# Editing an antibody against a profilin

The target was profilin from Bathycoccaceae: MSGWDAMIESLSVIAVPDGDAAALSACCIADHAGNVWGQSAQFPGFNADEARALMALFADPIERASEGITIGGSRYVFLNGGDDYGVVRGKRGAQHGVVIKKTKTAFVIGIHGDNLETRQVSAHVEQFGDYLASQGM

The starting antibody Fv, with heavy (HC) and light (LC) chains each numbered sequentially, was: VH: QVQLVQSGAEVKKPGSSVKVSCEASGVTSKKRFYSWVRQAPGQGLEWMGGIDPESGKANYAQKFQGRVTITADGLTSTVYMELSRLRSEDTAVYFCARSLPGGPTFAQTFGIWGQGTMVTVSA VL: DIQMTQSPSSLSASVGDRVTITCRASQSVFIFLNWYQQKPGKAPSLLIFSAFQLMSGVPSRFSGSGSGTDFTLTISSLQPEDFATYYCQQNENGEATFGQGTKVEIK

Modelled complex:
Amino acid sequence: MSGWDAMIESLSVIAVPDGDAAALSACCIADHAGNVWGQSAQFPGFNADEARALMALFADPIERASEGITIGGSRYVFLNGGDDYGVVRGKRGAQHGVVIKKTKTAFVIGIHGDNLETRQVSAHVEQFGDYLASQGM
Amino acid sequence: QVQLVQSGAEVKKPGSSVKVSCEASGVTSKKRFYSWVRQAPGQGLEWMGGIDPESGKANYAQKFQGRVTITADGLTSTVYMELSRLRSEDTAVYFCARSLPGGPTFAQTFGIWGQGTMVTVSA
Amino acid sequence: DIQMTQSPSSLSASVGDRVTITCRASQSVFIFLNWYQQKPGKAPSLLIFSAFQLMSGVPSRFSGSGSGTDFTLTISSLQPEDFATYYCQQNENGEATFGQGTKVEIK
């Protein structure tokens, strides 16, 4: 198992109360150009066009919010975020969400369904981004 | 929500065997691993082995290979540990523990623990 | 076999102190390092898994760091309820190897 495969397995699992954990629907770690370093089996994909749009959204969320967030061809309504906090959040319908943490070199992407709230996923994904940053990424 | 309830304390003679049970209650995923960890008085934690109850496959720490048997009963949601040829050094609290989900990567990440079972081996 | 060595074996500290416990693996375990807290007469409780991931309900004063062979558990401001023994444990190679433990005593 590669180091990125192990990192993705760890990212996919979020601690919940009573010594238990829940799973993200899909997750991915990629660079800012859209090159995937690791992804879960269910992850829909991530490409250079989506990475460019995401970088632009981080840089100017006010101007770009109406374009939403597109990951693996799936579009999410933008909720909040930008470079000020290093995270963006989106929703697709009532039950699905996406959280993306941007580090100096990477995007950490978590996709969830109705078993998790976007707030829980955001805390988890941001912690992962902070860990990668502590390792120089 | 999930609790692990172990069988009661045991007093055993050297050379005998002990079988400790660990019953899981509550809603659980089928993709979980169970382990046995012991702690002699005043000592640290020592992993003995574990089992995937779905497949029935167990693995054992090298130190205990040949003396420990770990089994599972899917009908009663119970895991068992049997330790044979007991010696005074086997006097310890024996804990069962359940893994976090996520397959083999977390098979030995112990999120939920039983209350422990004291096994005393004395002549 | 992967050997896990904790430092120190015991320590005394005052409420409010920053406490650091280290764990060294004899070979790389990448991030597959867990931390447990155990109070007298009780079962261990998982605090941190995968080197840095806090379990739900664990106070934010606890943190984990490191990868490879050198890992640290930090308590940023020690509280009276933190009196316990702390164990690191690796799970990289399909076995669970515990460090010898670090007993934390409140002055």

Every structure and every change in binding described here came from a model's predictions, not from measurement.

## HC L100Y

The first candidate put tyrosine in place of HC Leu100, a CDR-H3 residue that rested against the target's Asp20. It badly underperformed the starting design, our baseline, in silico. The model found no reliable pose, so we can only infer that a bulky ring fitted poorly beside this target loop.

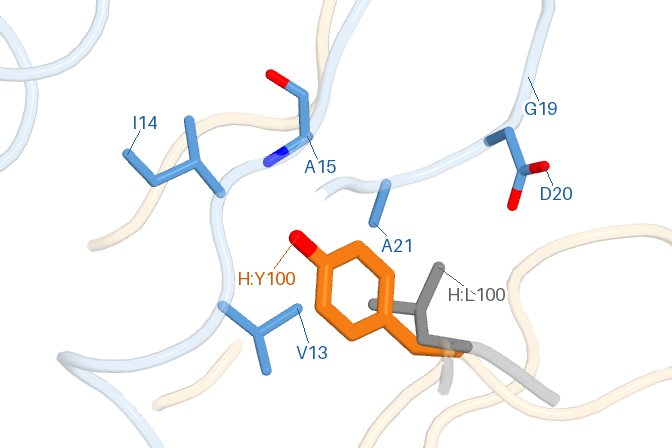
HC L100Y near target Asp20 and Ala21, with the old side chain gray, the new one orange and target residues blue. In every panel, a dashed line is a polar contact in that particular model; only those that persist from model to model count as bonds in the text.

## HC P101V and LC F52L

HC Pro101, in CDR-H3, touched target Ala21. LC Phe52, in CDR-L2, lay against target Phe128 and Tyr131, its backbone hydrogen-bonded to Gln127. Changing them to valine and leucine lowered predicted affinity. The pose was uncertain, and although losing a ring beside two aromatics may have mattered, neither edit could be blamed alone.

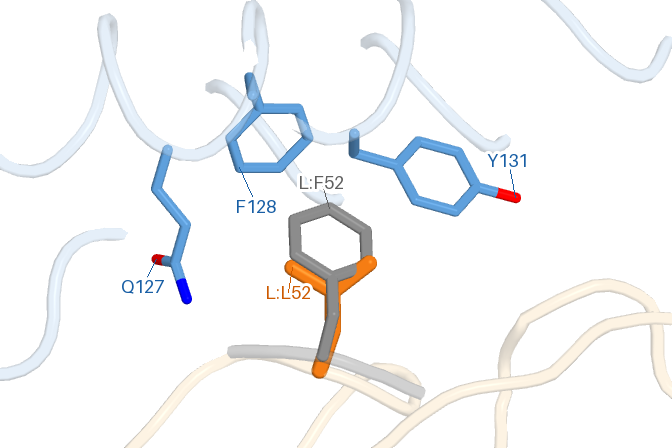
LC F52L beside target Gln127, Phe128 and Tyr131.

## LC S50A and S56D

Staying in CDR-L2, LC Ser50 hydrogen-bonded to target Ser10, and LC Ser56 touched target Val16 and Pro17. With alanine and aspartate in their places, the candidate was far less likely to bind, by the model, and had no dependable pose. Either deleting a hydroxyl or setting a charge against nonpolar residues could have been responsible.

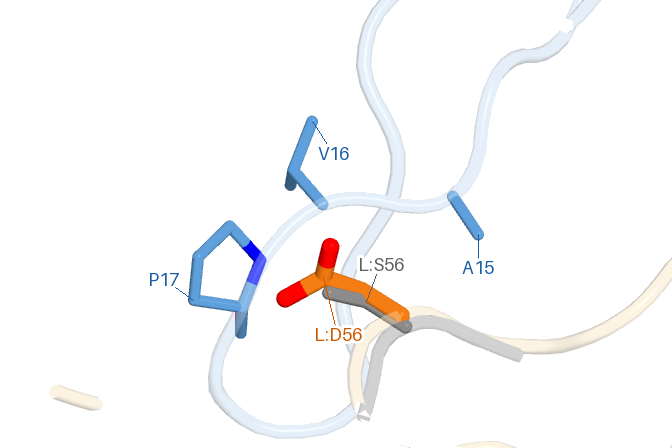
LC S56D near target Ala15, Val16 and Pro17.

## LC F52E and Q53I

Here glutamate replaced LC Phe52 at the target's aromatic pair. Isoleucine replaced LC Gln53, which touched target Phe128 and hydrogen-bonded to the side chain and backbone of Ser10. Together they were predicted to destabilize the complex severely. No convincing pose emerged, but a charge against the rings and a branched, nonpolar group beside the serine were both plausible liabilities.

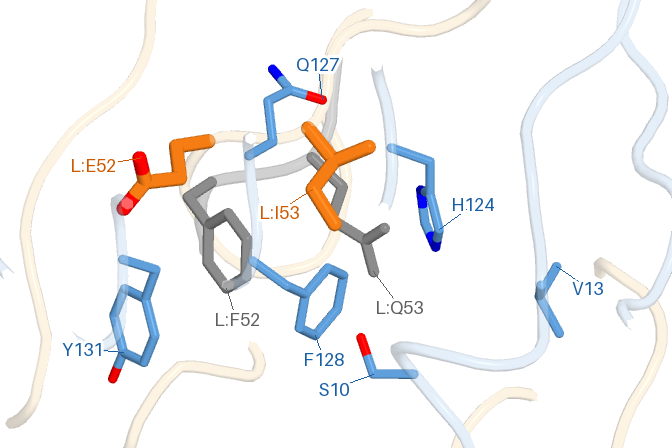
LC F52E and Q53I near target Ser10, Phe128 and Tyr131.

## HC F106S and G111Y

In CDR-H3, HC Phe106 leaned on target Glu9 and Val13, while HC Gly111 only grazed target Gly19. Substituting serine and tyrosine was expected to hurt. Without a trustworthy pose, lost packing at the first site could not be separated from crowding at the second.

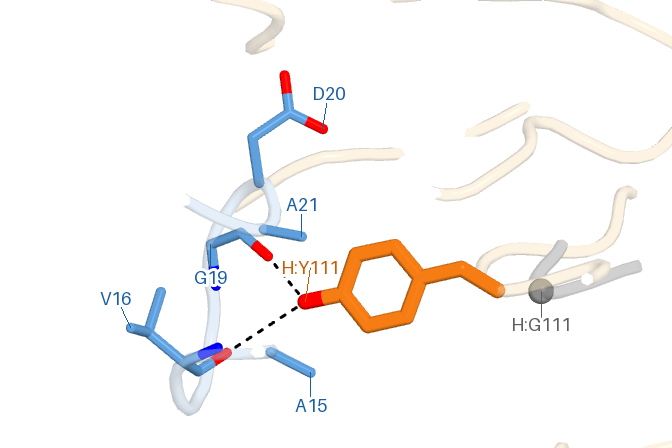
HC G111Y near target Gly19, Asp20 and Ala21.

## HC G111S and LC E92N

This time HC Gly111 became serine, and LC Glu92, a CDR-L3 residue with no lasting target contact, became asparagine. The candidate greatly outperformed the baseline in silico and replaced it.

HC Ser111 settled against target Gly19 and hydrogen-bonded to its backbone. HC Lys30 also gained a salt bridge to target Asp20 and a hydrogen bond to the Ala21 backbone. LC Asn92 made no steady contact, though shedding a negative charge may have suited this acidic surface. The credit belonged to the pair.

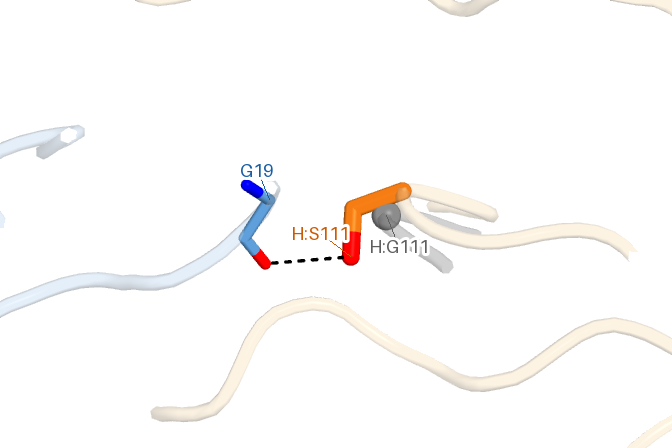
HC G111S beside target Gly19.

## LC Q53M

Next, methionine alone replaced LC Gln53, which was bonded to target Ser10 and touching Phe128. Predicted affinity fell sharply. Methionine packed against target His124, Gln127 and Phe128 but lost the hydrogen bond. Extra nonpolar contact apparently could not make up for glutamine's fit.

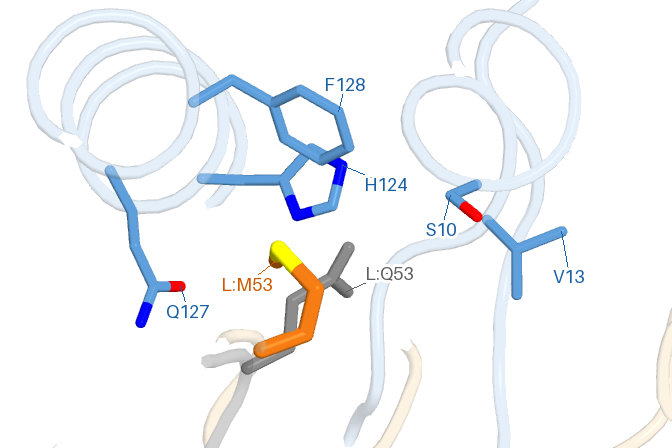
LC Q53M among target Ser10, His124, Gln127 and Phe128.

## HC P101S and T105S

HC Pro101 now touched target Asp20 and Ala21, and HC Thr105, also in CDR-H3, both packed against and hydrogen-bonded to target Glu9. Turning both into serine left predicted affinity about level, and the baseline stayed. HC Ser101 bonded to the Ala21 backbone and HC Ser105 kept the Glu9 bond, perhaps offsetting the lost packing.

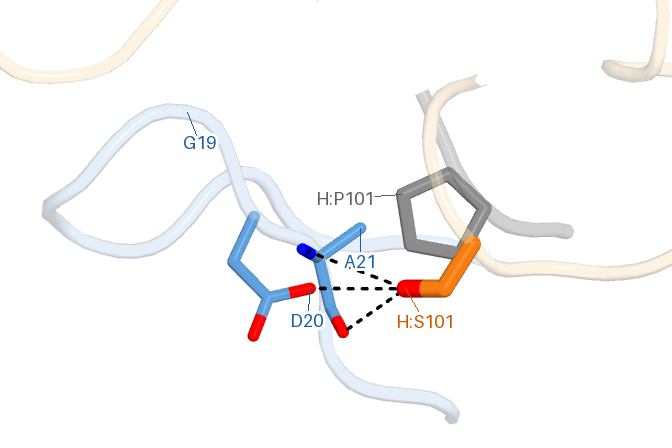
HC P101S near target Gly19, Asp20 and Ala21.

## HC P101W and LC Q53N

This candidate put tryptophan at HC Pro101, beside target Asp20 and Ala21, and shortened LC Gln53, the partner of target Ser10, to asparagine. In silico it was a draw, and neither edit was kept.

The tryptophan spread across target Val13 and Ala21 through Ala23. The asparagine held Phe128 but lost Ser10, and HC Lys30 lost its contacts. Gains and losses may have cancelled.

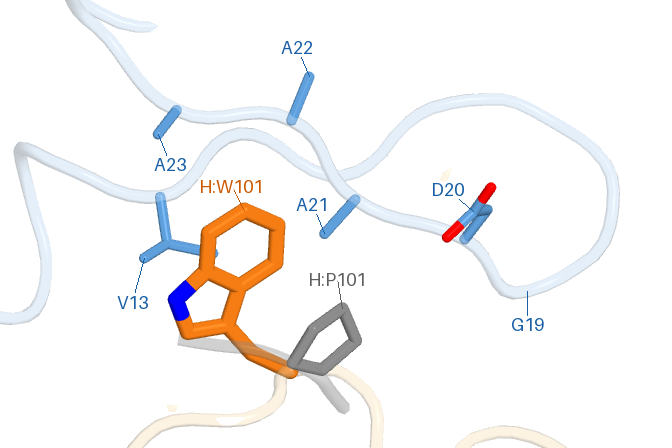
HC P101W by target Val13, Ala21, Ala22 and Ala23.

## LC F32W

LC Phe32, in CDR-L1, touched only target Ala6. Enlarging it to tryptophan was predicted to stabilize the complex, and this became the baseline. The indole reached target Ala6, Glu9 and Ser10. Covering more of that helix probably outweighed the contact HC Phe106 lost with Glu9.

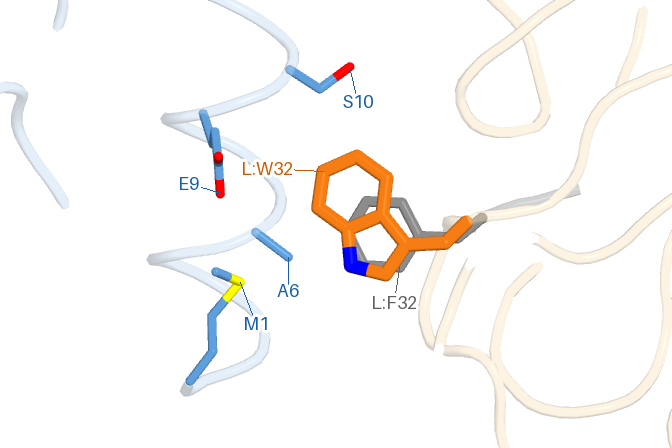
LC F32W near target Ala6, Glu9 and Ser10.

## HC L100M and LC I31Q

HC Leu100, against target Asp20 and Ala21, became methionine. LC Ile31, a CDR-L1 residue against target Ala6 and Met7, became glutamine. By the model, binding was much less likely.

The antibody adopted a different pose, with the methionine on target Ala15 and the glutamine bonded to target Gln127. The original branched, nonpolar side chains may have helped hold it in register.

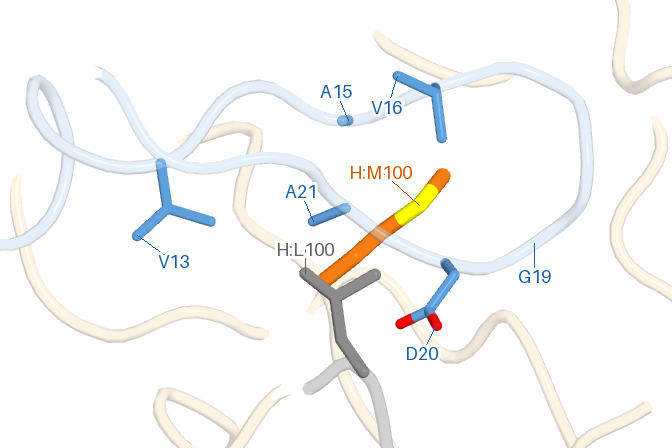
HC L100M near target Ala15, Asp20 and Ala21.

## LC Q53R

Arginine then replaced LC Gln53, with its two bonds to target Ser10 and its contact with Phe128. The candidate underperformed by a wide margin in silico. Yet arginine kept all of those and added hydrogen bonds to target His124 and the Val13 backbone. The contacts did not explain the result, though a long, charged side chain may have been costly to accommodate.

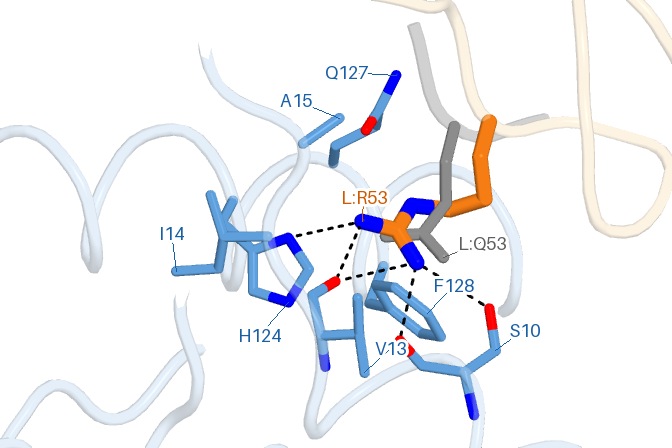
LC Q53R among target Ser10, Val13, His124 and Phe128.

## HC P101S and G103R

Serine again replaced HC Pro101 at target Asp20 and Ala21. Arginine replaced HC Gly103, a CDR-H3 residue with no persistent target contact. Predicted affinity was higher, and both edits entered the baseline.

HC Arg103 formed a salt bridge with target Glu9 and lay against Val13, which HC Ser101 only brushed. The new charge pair was the likelier explanation, although the arginine was never tried alone.

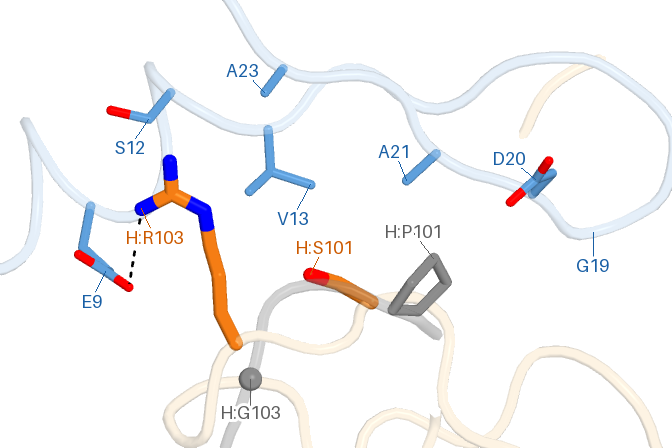
HC P101S and G103R near target Glu9, Val13 and Ala21.

## HC T105S

HC Thr105, still packed and hydrogen-bonded to target Glu9, now became serine on its own. The model saw essentially no difference in binding, so threonine stayed. Serine kept the contact but not the bond, suggesting that bond was dispensable here.

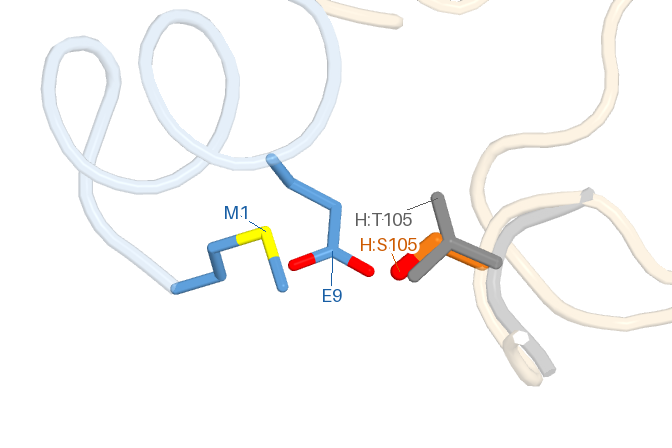
HC T105S near target Met1 and Glu9.

## LC F49S and F52L

LC Phe49, a framework residue, rested on target Ala15, and LC Phe52 now touched target Met7, Gln127, Phe128 and Tyr131. Swapping them for serine and leucine was expected to hurt considerably. The serine lost Ala15, the leucine kept only Gln127 and Tyr131, and LC Gln53 slipped off Phe128. Removing two rings probably left the interface underpacked.

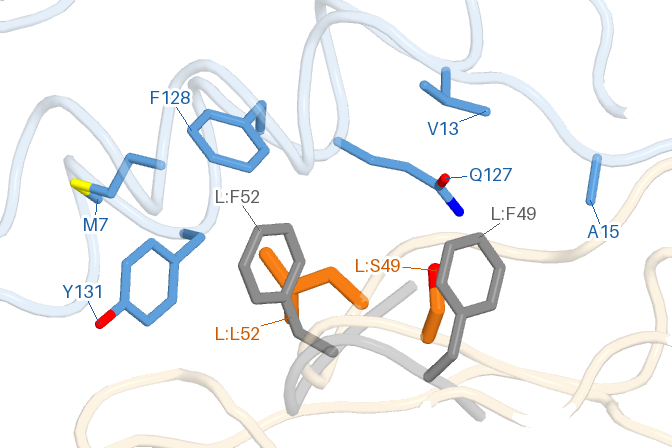
LC F49S and F52L near target Ala15, Phe128 and Tyr131.

## HC F106G and LC F52L

The same leucine for LC Phe52 was paired with glycine for HC Phe106, which lay on target Glu9 and Val13. The predicted destabilization was large. Glycine made no steady contact, and HC Arg103 lost Val13 too. Leucine retained target Phe128 and Tyr131 but lost Met7. Reduced packing was again the likely cause, with the blame undivided.

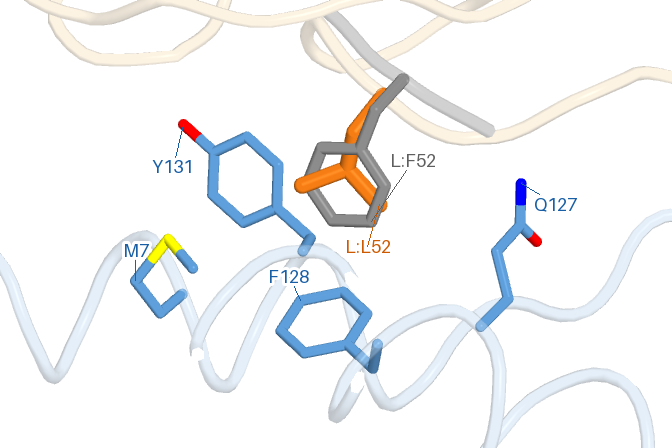
LC F52L near target Met7, Gln127, Phe128 and Tyr131.

## LC F30I

LC Phe30, in CDR-L1, by now only skimmed target Met1. With isoleucine there, the candidate outperformed the baseline in silico and was kept. Isoleucine lightly touched target Met1 and Ala6, too little to explain the gain.

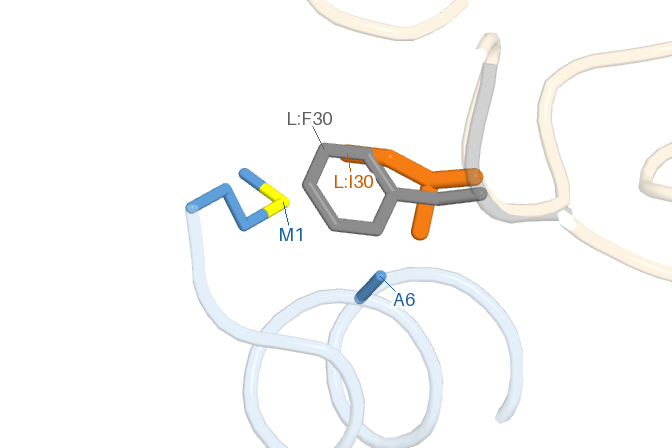
LC F30I near target Met1 and Ala6.

## What this profilin wanted from a binder

That last candidate was the best overall, carrying HC P101S, G103R and G111S with LC F30I, F32W and E92N. It had a confidently modelled interface and far higher predicted affinity than the start.

Its sequence was: VH: QVQLVQSGAEVKKPGSSVKVSCEASGVTSKKRFYSWVRQAPGQGLEWMGGIDPESGKANYAQKFQGRVTITADGLTSTVYMELSRLRSEDTAVYFCARSLSGRPTFAQTFSIWGQGTMVTVSA VL: DIQMTQSPSSLSASVGDRVTITCRASQSVIIWLNWYQQKPGKAPSLLIFSAFQLMSGVPSRFSGSGSGTDFTLTISSLQPEDFATYYCQQNNNGEATFGQGTKVEIK

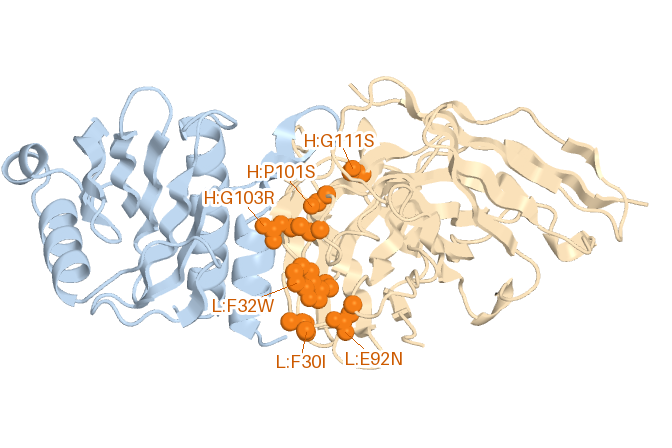
The final complex, with the target pale blue, the binder pale orange and changed side chains as orange spheres.

The predictions favored positive charge facing the target's acids: HC Lys30 and Arg32 at Asp20, and HC Arg103 at Glu9. They favored small hydroxyl residues at HC 111, by the target's Gly19 backbone, and LC 50, by its Ser10.

Packing came from LC Trp32, LC Ile31 and HC Phe106 on the target's first helix, LC Phe49 on its Ala15, LC Phe52 on its Phe128 and Tyr131, and HC Leu100 on its Asp20 and Ala21. Every candidate that shrank LC Phe52, LC Phe49 or HC Phe106 fared worse, though each carried a second edit. HC 101 and 105 were more forgiving.

The model argued against tyrosine at HC 100, and against methionine or arginine at LC 53. Glutamine was preferred there, with only the compact asparagine tolerated, alongside another edit. Added contacts alone did not guarantee better predicted binding.